# Tuning a minibinder for a Paenibacillus WXG100 protein

The target is a WXG100 family type VII secretion target protein from Paenibacillus.

Target sequence: MATPKVTLDYEGLKKQAGVILKQKTDFDTLIKNVKTTTLNLNQVWDDAAAKNFTEKVNAMDKTFTQFSEALKGLGDHMNNVSDKYKELSLAVIKAQSGF

Starting binder: SSLADLLVEIAPLLNSTTNPVAKKNLKKLAKYIIKLYKILAKNGFSDEIMDKFVEAFEKYLGDDDDDDIDENATVEESPKKMGKTLKKIIKALQ

Every structure and binding change here came from a computational model, not from an experiment.

## Step 1

Leu29 to Phe, Lys35 to Arg and Leu36 to Gln in the binder — predicted call: far worse than the starting design, our first reference. The variant could not be placed reliably on the target. Leu29 had nestled among the target's Val34, Thr37, Thr38 and Phe53, while Lys35 touched target Leu30 and Leu36 covered target Phe27, Leu30 and Ile31. Crowding at 29 or a polar amide on that greasy patch could each have been responsible.

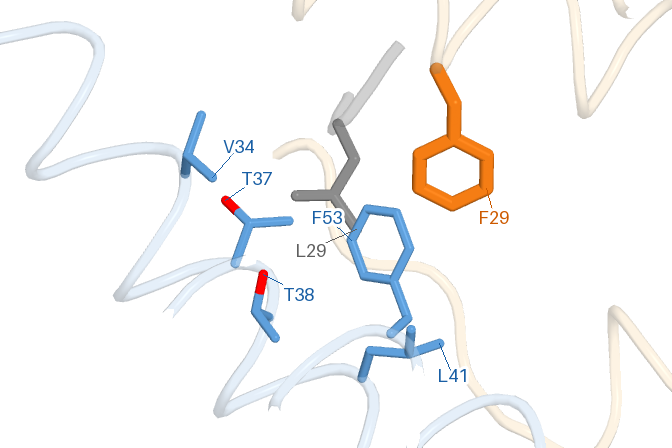
Leu29 to Phe, overlaid on the earlier pose near target Val34, Thr37 and Phe53, with the old side chain gray, the new one orange and target residues blue. Dashes in these pictures mark polar contacts in a single prediction; the description keeps to bonds found in a majority of the models.

## Step 2

The predicted effect of Leu3 to Met, Glu9 to Val and Val21 to Trp was weaker binding. Met3 added contact with target Met60, and Trp21 with target Asn40. But Val9, now against target Phe53, could not replace the glutamate's salt bridge to target Lys56, and binder Asn19 lost its hydrogen bond to the target's Val44 backbone. These polar losses may have outweighed the extra packing.

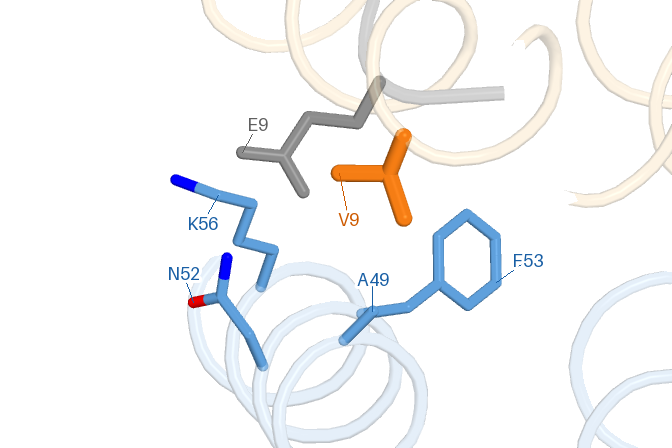
Glu9 to Val, with target Asn52, Phe53 and Lys56.

## Step 3

We evaluated Leu3 to Arg, Leu29 to Tyr and Ile33 to Val. This binder was predicted to bind far more weakly than the reference, and its position was uncertain. Arginine put a charge where Leu3 had met target Phe64, and tyrosine brought a large ring to Leu29's site. Both seem likelier causes than trimming Ile33, which had only grazed target Val34 and Phe53.

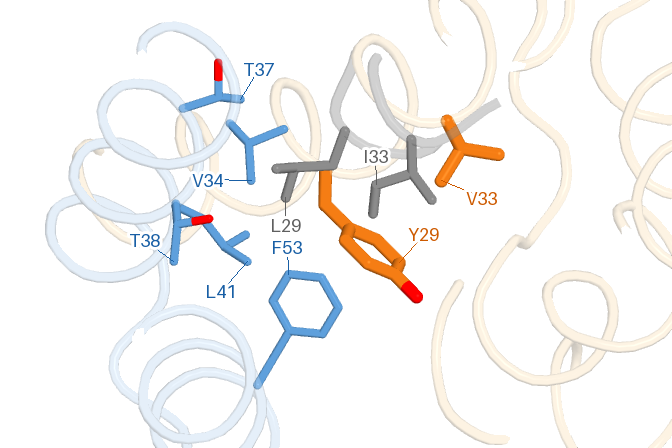
Leu29 to Tyr and Ile33 to Val, overlaid on the earlier pose near target Val34, Thr37 and Phe53.

## Step 4

Leu3 to Arg, Glu9 to Asp and Ala22 to Val — computed call: far worse. Arg3 lost the leucine's hold on target Phe64, while Asp9 kept the salt bridge to target Lys56. Val22 touched target Leu41 as well as Trp45, but its extra bulk may have disturbed the nearby binder loop: Thr17 left target Trp45, and Asn19's hydrogen bond disappeared.

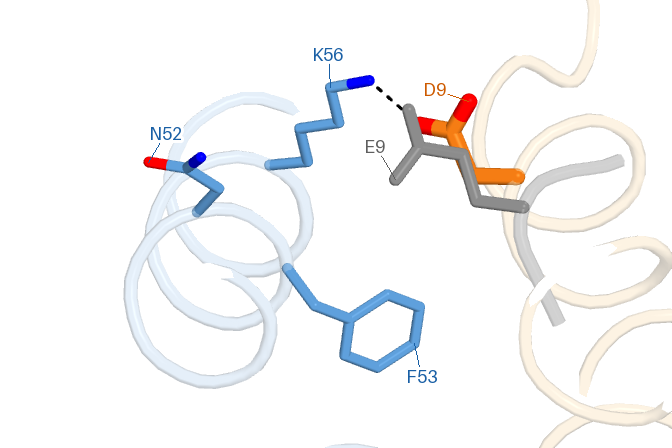
Glu9 to Asp, with target Asn52, Phe53 and Lys56.

## Step 5

With Val21 to Lys, Leu36 to Ile and the binder's Phe53 to Leu, the expected effect was stronger binding. All three were carried into a new reference. Lys21 still lay against target Val44, Ile36 covered the same hydrophobic patch as the leucine, and position 53 stayed off the interface. Elsewhere, binder Glu9 gained a hydrogen bond to target Asn52, and binder Asn25 reached target Asn40. The contacts did not reveal which mutation helped.

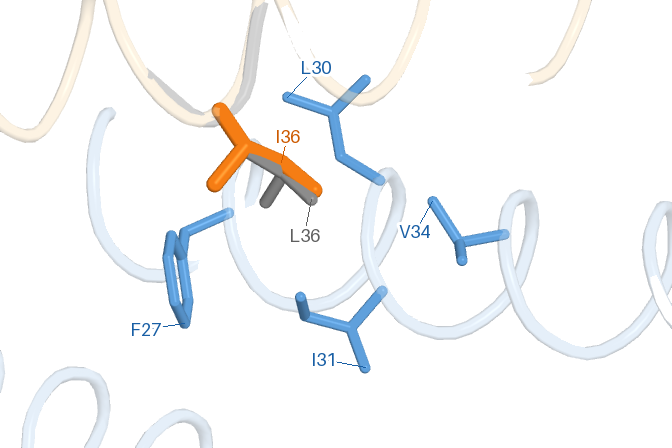
Leu36 to Ile, with target Phe27, Leu30 and Ile31.

## Step 6

Next came Ile10 to Asn, Leu13 to His and Ile39 to Leu. Predicted binding fell far below the reference, with no dependable binding mode. On the binder's first helix, Ile10 and Leu13 had both covered target Phe53, and Leu13 also met target Trp45 and Ala49. Making them polar probably cost more than the conservative swap at 39, beside target Asp26 and Phe27.

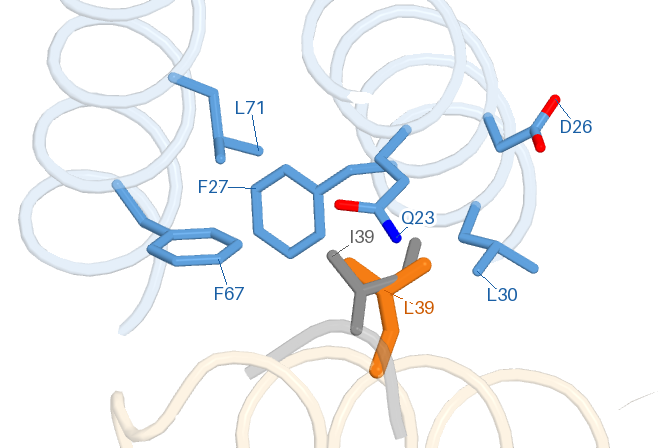
Ile39 to Leu, with target Gln23, Asp26 and Phe27.

## Step 7

Leu3 to Ile, Leu6 to Arg and Leu29 to Gly — predicted call: far worse. The model could not settle on a complex. Leu3 had touched target Met60 and Phe64, and Leu6 had sat among target Phe53, Lys56, Val57 and Met60. Arginine likely suited that mostly nonpolar, lysine-edged site poorly. Glycine, meanwhile, removed Leu29's side chain altogether, and it tends to loosen helices.

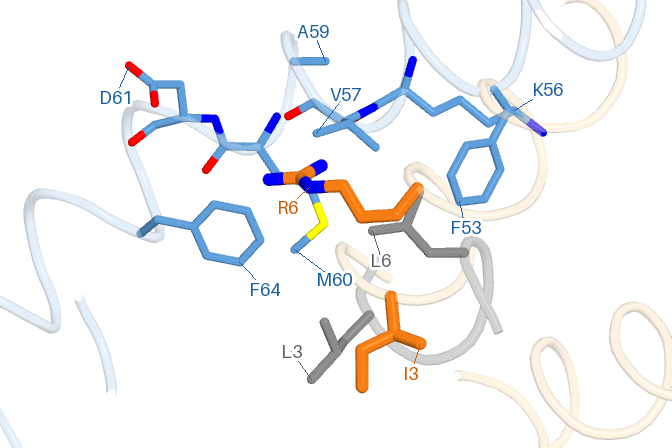
Leu6 to Arg and Leu3 to Ile, overlaid on the earlier pose near target Lys56, Met60 and Phe64.

## Step 8

The computed result of Leu6 to Val, Lys28 to Ala and Ile36 to Asn was much weaker binding, again without a trustworthy structure. Valine may have been too short for Leu6's site, and alanine removed the side chain that had met target Thr37. Asparagine offered the nonpolar patch around target Phe27 an amide, which is costly to bury without hydrogen-bond partners.

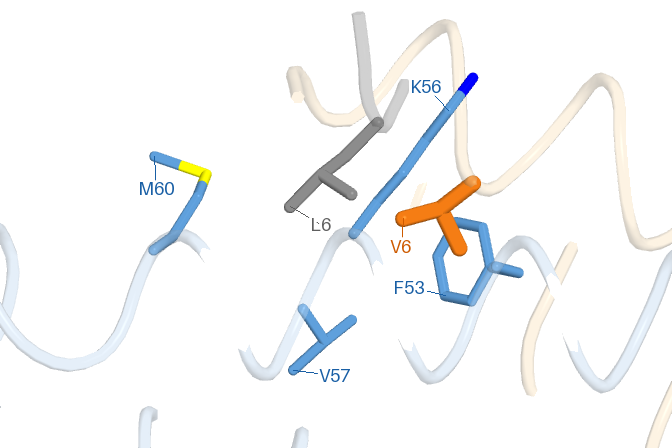
Leu6 to Val, overlaid on the earlier pose near target Phe53, Val57 and Met60.

## Step 9

We tested Leu13 to Asn, Leu26 to Asn and Asn43 to Arg. The modelled binding was far weaker than the reference's, and the docking was unresolved. The leucines had supplied hydrophobic cover for target Trp45, Phe53 and Leu41, which asparagines would struggle to match. Replacing Asn43 also put its hydrogen bond to target Gln23 at risk.

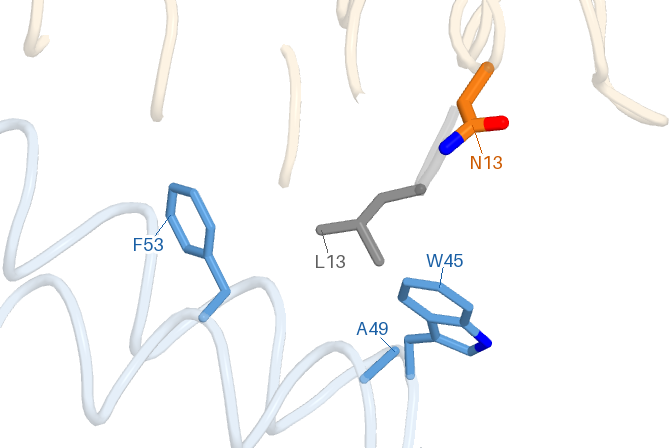
Leu13 to Asn, overlaid on the earlier pose near target Trp45, Ala49 and Phe53.

## Step 10

Leu6 to Ala, Ser16 to Asp and Ala22 to Phe — computed call: far worse. No convincing complex emerged. Alanine would leave much of Leu6's site empty, while phenylalanine may not have fitted where little Ala22 met target Trp45. Ser16 had only brushed that tryptophan, so the role of its new charge was unclear.

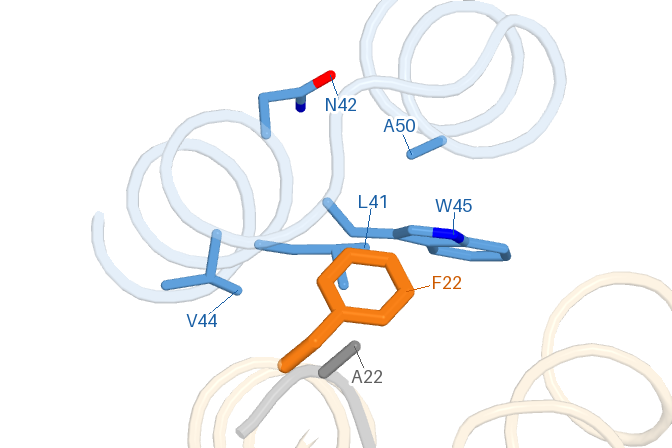
Ala22 to Phe, overlaid on the earlier pose near target Leu41, Val44 and Trp45.

## Step 11

For Ile36 to Gln, Leu40 to Val and Lys42 to Gln, the model predicted much weaker binding, with the binder's placement in doubt. As in steps 1 and 8, an amide at 36 faced a hydrophobic patch, making it a recurring suspect. Shortening Leu40 may also have cost its contact with target Phe67, whereas Lys42 had merely skimmed target Gln23.

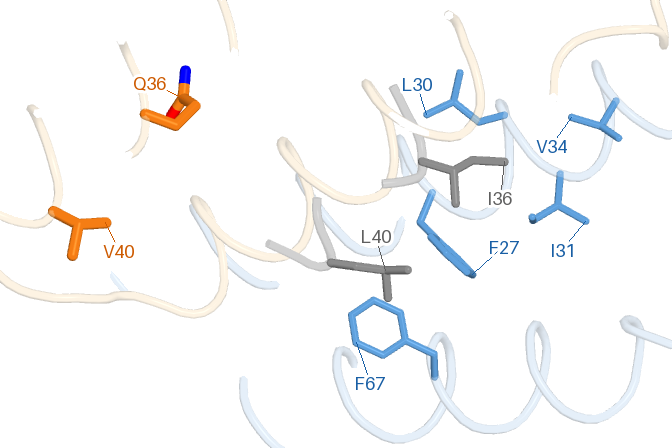
Ile36 to Gln and Leu40 to Val, overlaid on the earlier pose near target Phe27, Ile31 and Phe67.

## Step 12

We evaluated Glu9 to Asp, Asn25 to His and Leu61 to Tyr. This binder was predicted to bind about as strongly as the reference, which stayed in place. Asp9 kept the salt bridge to target Lys56 but lost the hydrogen bond to target Asn52. His25 met target Thr37, Asn40 and Leu41, just as asparagine had, and Tyr61 made no lasting target contact. Asp9 thus seemed an unlikely explanation for step 4.

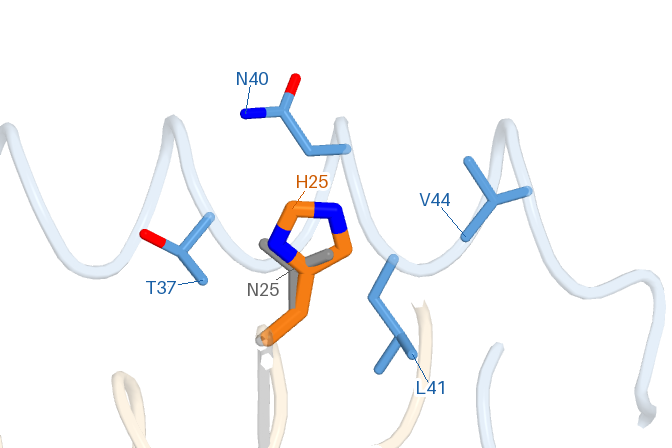
Asn25 to His, with target Thr37, Asn40 and Leu41.

## Step 13

Lys21 to Leu, Ile36 to Ala and Lys42 to Arg — predicted call: little difference, so the reference stood. Leu21 still touched target Val44, and Arg42 remained peripheral. Ala36 lost target Ile31 but kept Phe27 and Leu30. Set beside the amide variants, this suggested that being nonpolar mattered more at 36 than being large, though the accompanying mutations could have masked a cost.

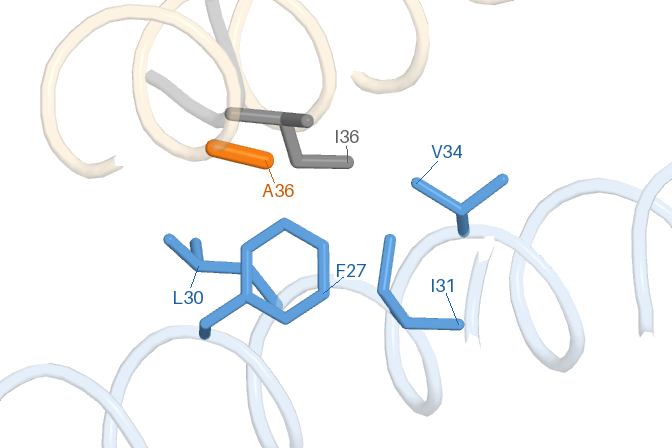
Ile36 to Ala, with target Phe27, Leu30 and Ile31.

## Step 14

The modelled effect of Leu13 to Thr, Ile33 to Val and Ile39 to Arg was far weaker binding. The binder shifted on the target. Thr13 left target Trp45, Ala49 and Phe53 for Lys56, Val33 had no consistent contact, and Arg39 gave up target Asp26 and Phe27, only grazing Gln23. Losing a hydrophobic anchor on each binding helix plausibly let the binder slide.

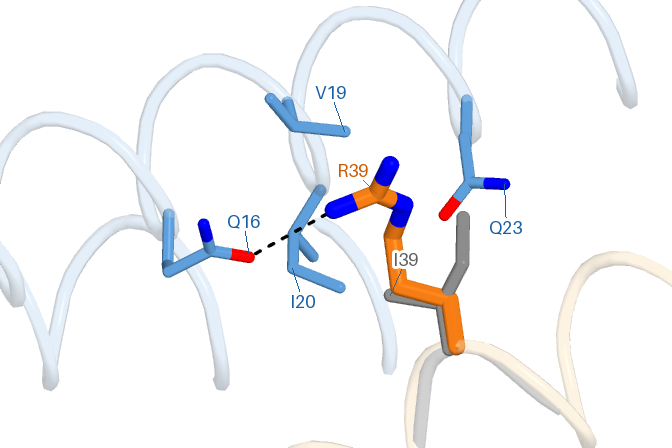
Ile39 to Arg, with the old binder overlaid on the new pose near target Val19, Ile20 and Gln23.

## Step 15

We then tried Glu9 to Asp, Asn25 to Tyr and Lys59 to Glu. This binder was predicted to bind more strongly, and became the reference with all three mutations. Tyr25 kept target Thr37, Asn40 and Leu41 and extended to Val44. Asp9 held its salt bridge, and Glu59 lay off the interface. Since Asp9 had also appeared in the neutral step 12, tyrosine's broader reach was an appealing explanation, although Glu59 could have contributed.

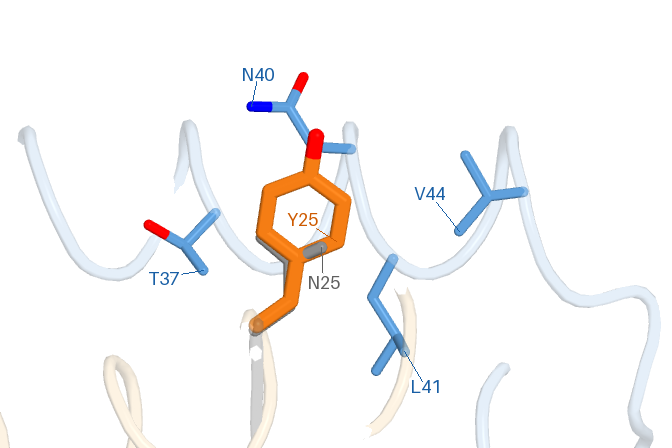
Asn25 to Tyr, with target Thr37, Asn40, Leu41 and Val44.

## Step 16

Tyr25 to Val, Leu29 to Phe and Tyr32 to Thr — computed call: far worse. Val25 no longer reached target Val44, and Thr32 kept target Leu30 but lost Asn33 and Val34. Phe29 actually added target Leu41 and Val57, yet touching more residues need not mean fitting better. The ring may have been too bulky, as suspected in steps 1 and 3, or the lost tyrosines may have dominated.

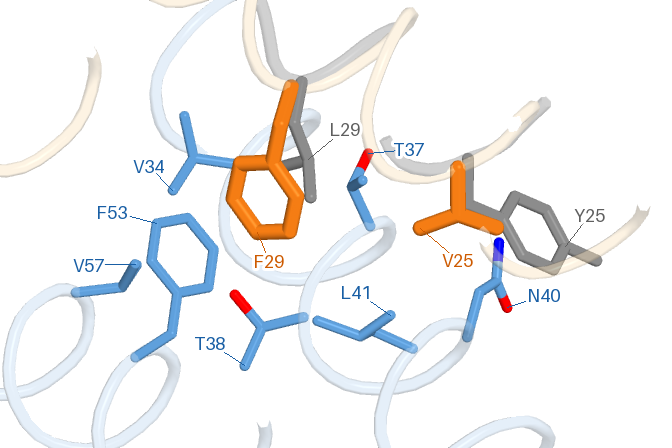
Leu29 to Phe and Tyr25 to Val, with target Val34, Thr37, Leu41 and Phe53.

## Step 17

The expected effect of Leu3 to Gln, Asp9 to Glu and Asn19 to Asp was much weaker binding. Gln3 lost target Phe64 and scarcely reached Met60, while Asp19 lost the hydrogen bond to the target's Val44 backbone. Unlike asparagine, a charged aspartate side chain cannot donate such a bond. Glu9 preserved the salt bridge and had served in earlier references, so the other mutations were the likelier causes.

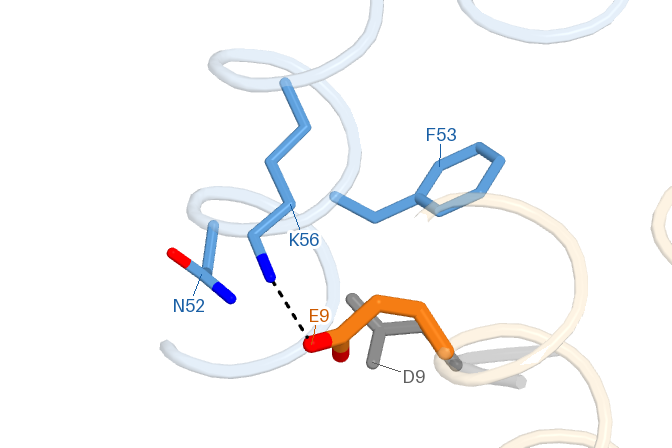
Asp9 to Glu, with target Asn52, Phe53 and Lys56.

## Step 18

We evaluated Ser2 to Glu, Leu6 to Phe and Ile33 to Leu. This binder was predicted to bind more weakly than the reference. Glu2 still touched target Met60, Leu33 met target Val34, and Phe6 kept all of the leucine's partners. However, binder Leu3 lost target Phe64, Leu13 lost target Ala50, and Thr17 lost target Trp45. The larger ring may have nudged the first helix away.

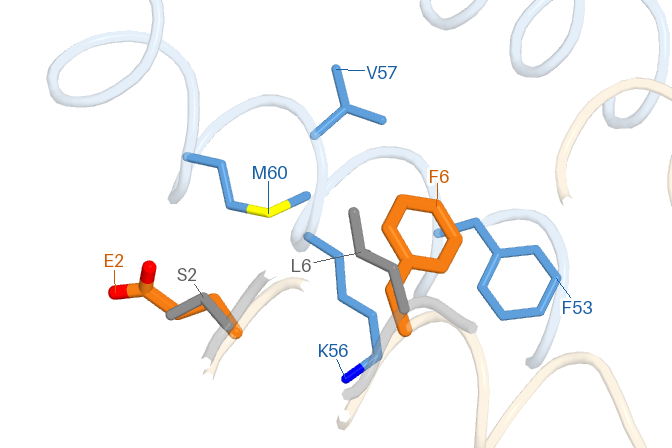
Leu6 to Phe and Ser2 to Glu, with target Phe53, Lys56, Val57 and Met60.

## What this target wants

The best design came from step 15, with a confidently modelled interface and stronger predicted binding than the start. It carried Glu9 to Asp, Val21 to Lys, Asn25 to Tyr, Leu36 to Ile, Phe53 to Leu and Lys59 to Glu.

Final binder: SSLADLLVDIAPLLNSTTNPKAKKYLKKLAKYIIKIYKILAKNGFSDEIMDKLVEAFEEYLGDDDDDDIDENATVEESPKKMGKTLKKIIKALQ

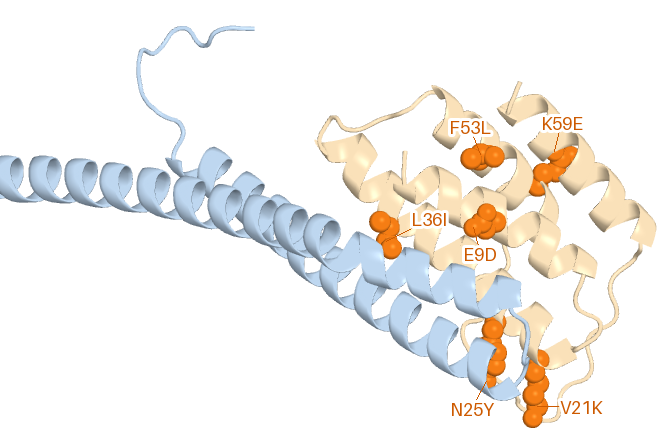
The final complex, with the target pale blue, the binder pale orange and the mutated side chains as orange spheres.

Because mutations came in groups, each position's preference is an inference. On the binder's first helix, the predictions favored leucines at 3, 6 and 13, with Ile10, covering target Trp45, Phe53, Val57, Met60 and Phe64. On the second, they favored Leu29 against target Val34 and Phe53, a nonpolar residue at 36 against target Phe27 and Leu30, and keeping hydrophobic Leu26, Ile39 and Leu40.

Around that core, they favored Asp or Glu at 9 for target Lys56, Asn19 for the target's Val44 backbone, a small Ala22 beside target Trp45, and tyrosines at 25 and 32. Position 21 appeared to accept either lysine or leucine.

The predictions argued against polar or charged replacements for the hydrophobic anchors, against shrinking Leu6 or Leu29, and against aromatic rings at 6, 22 or 29.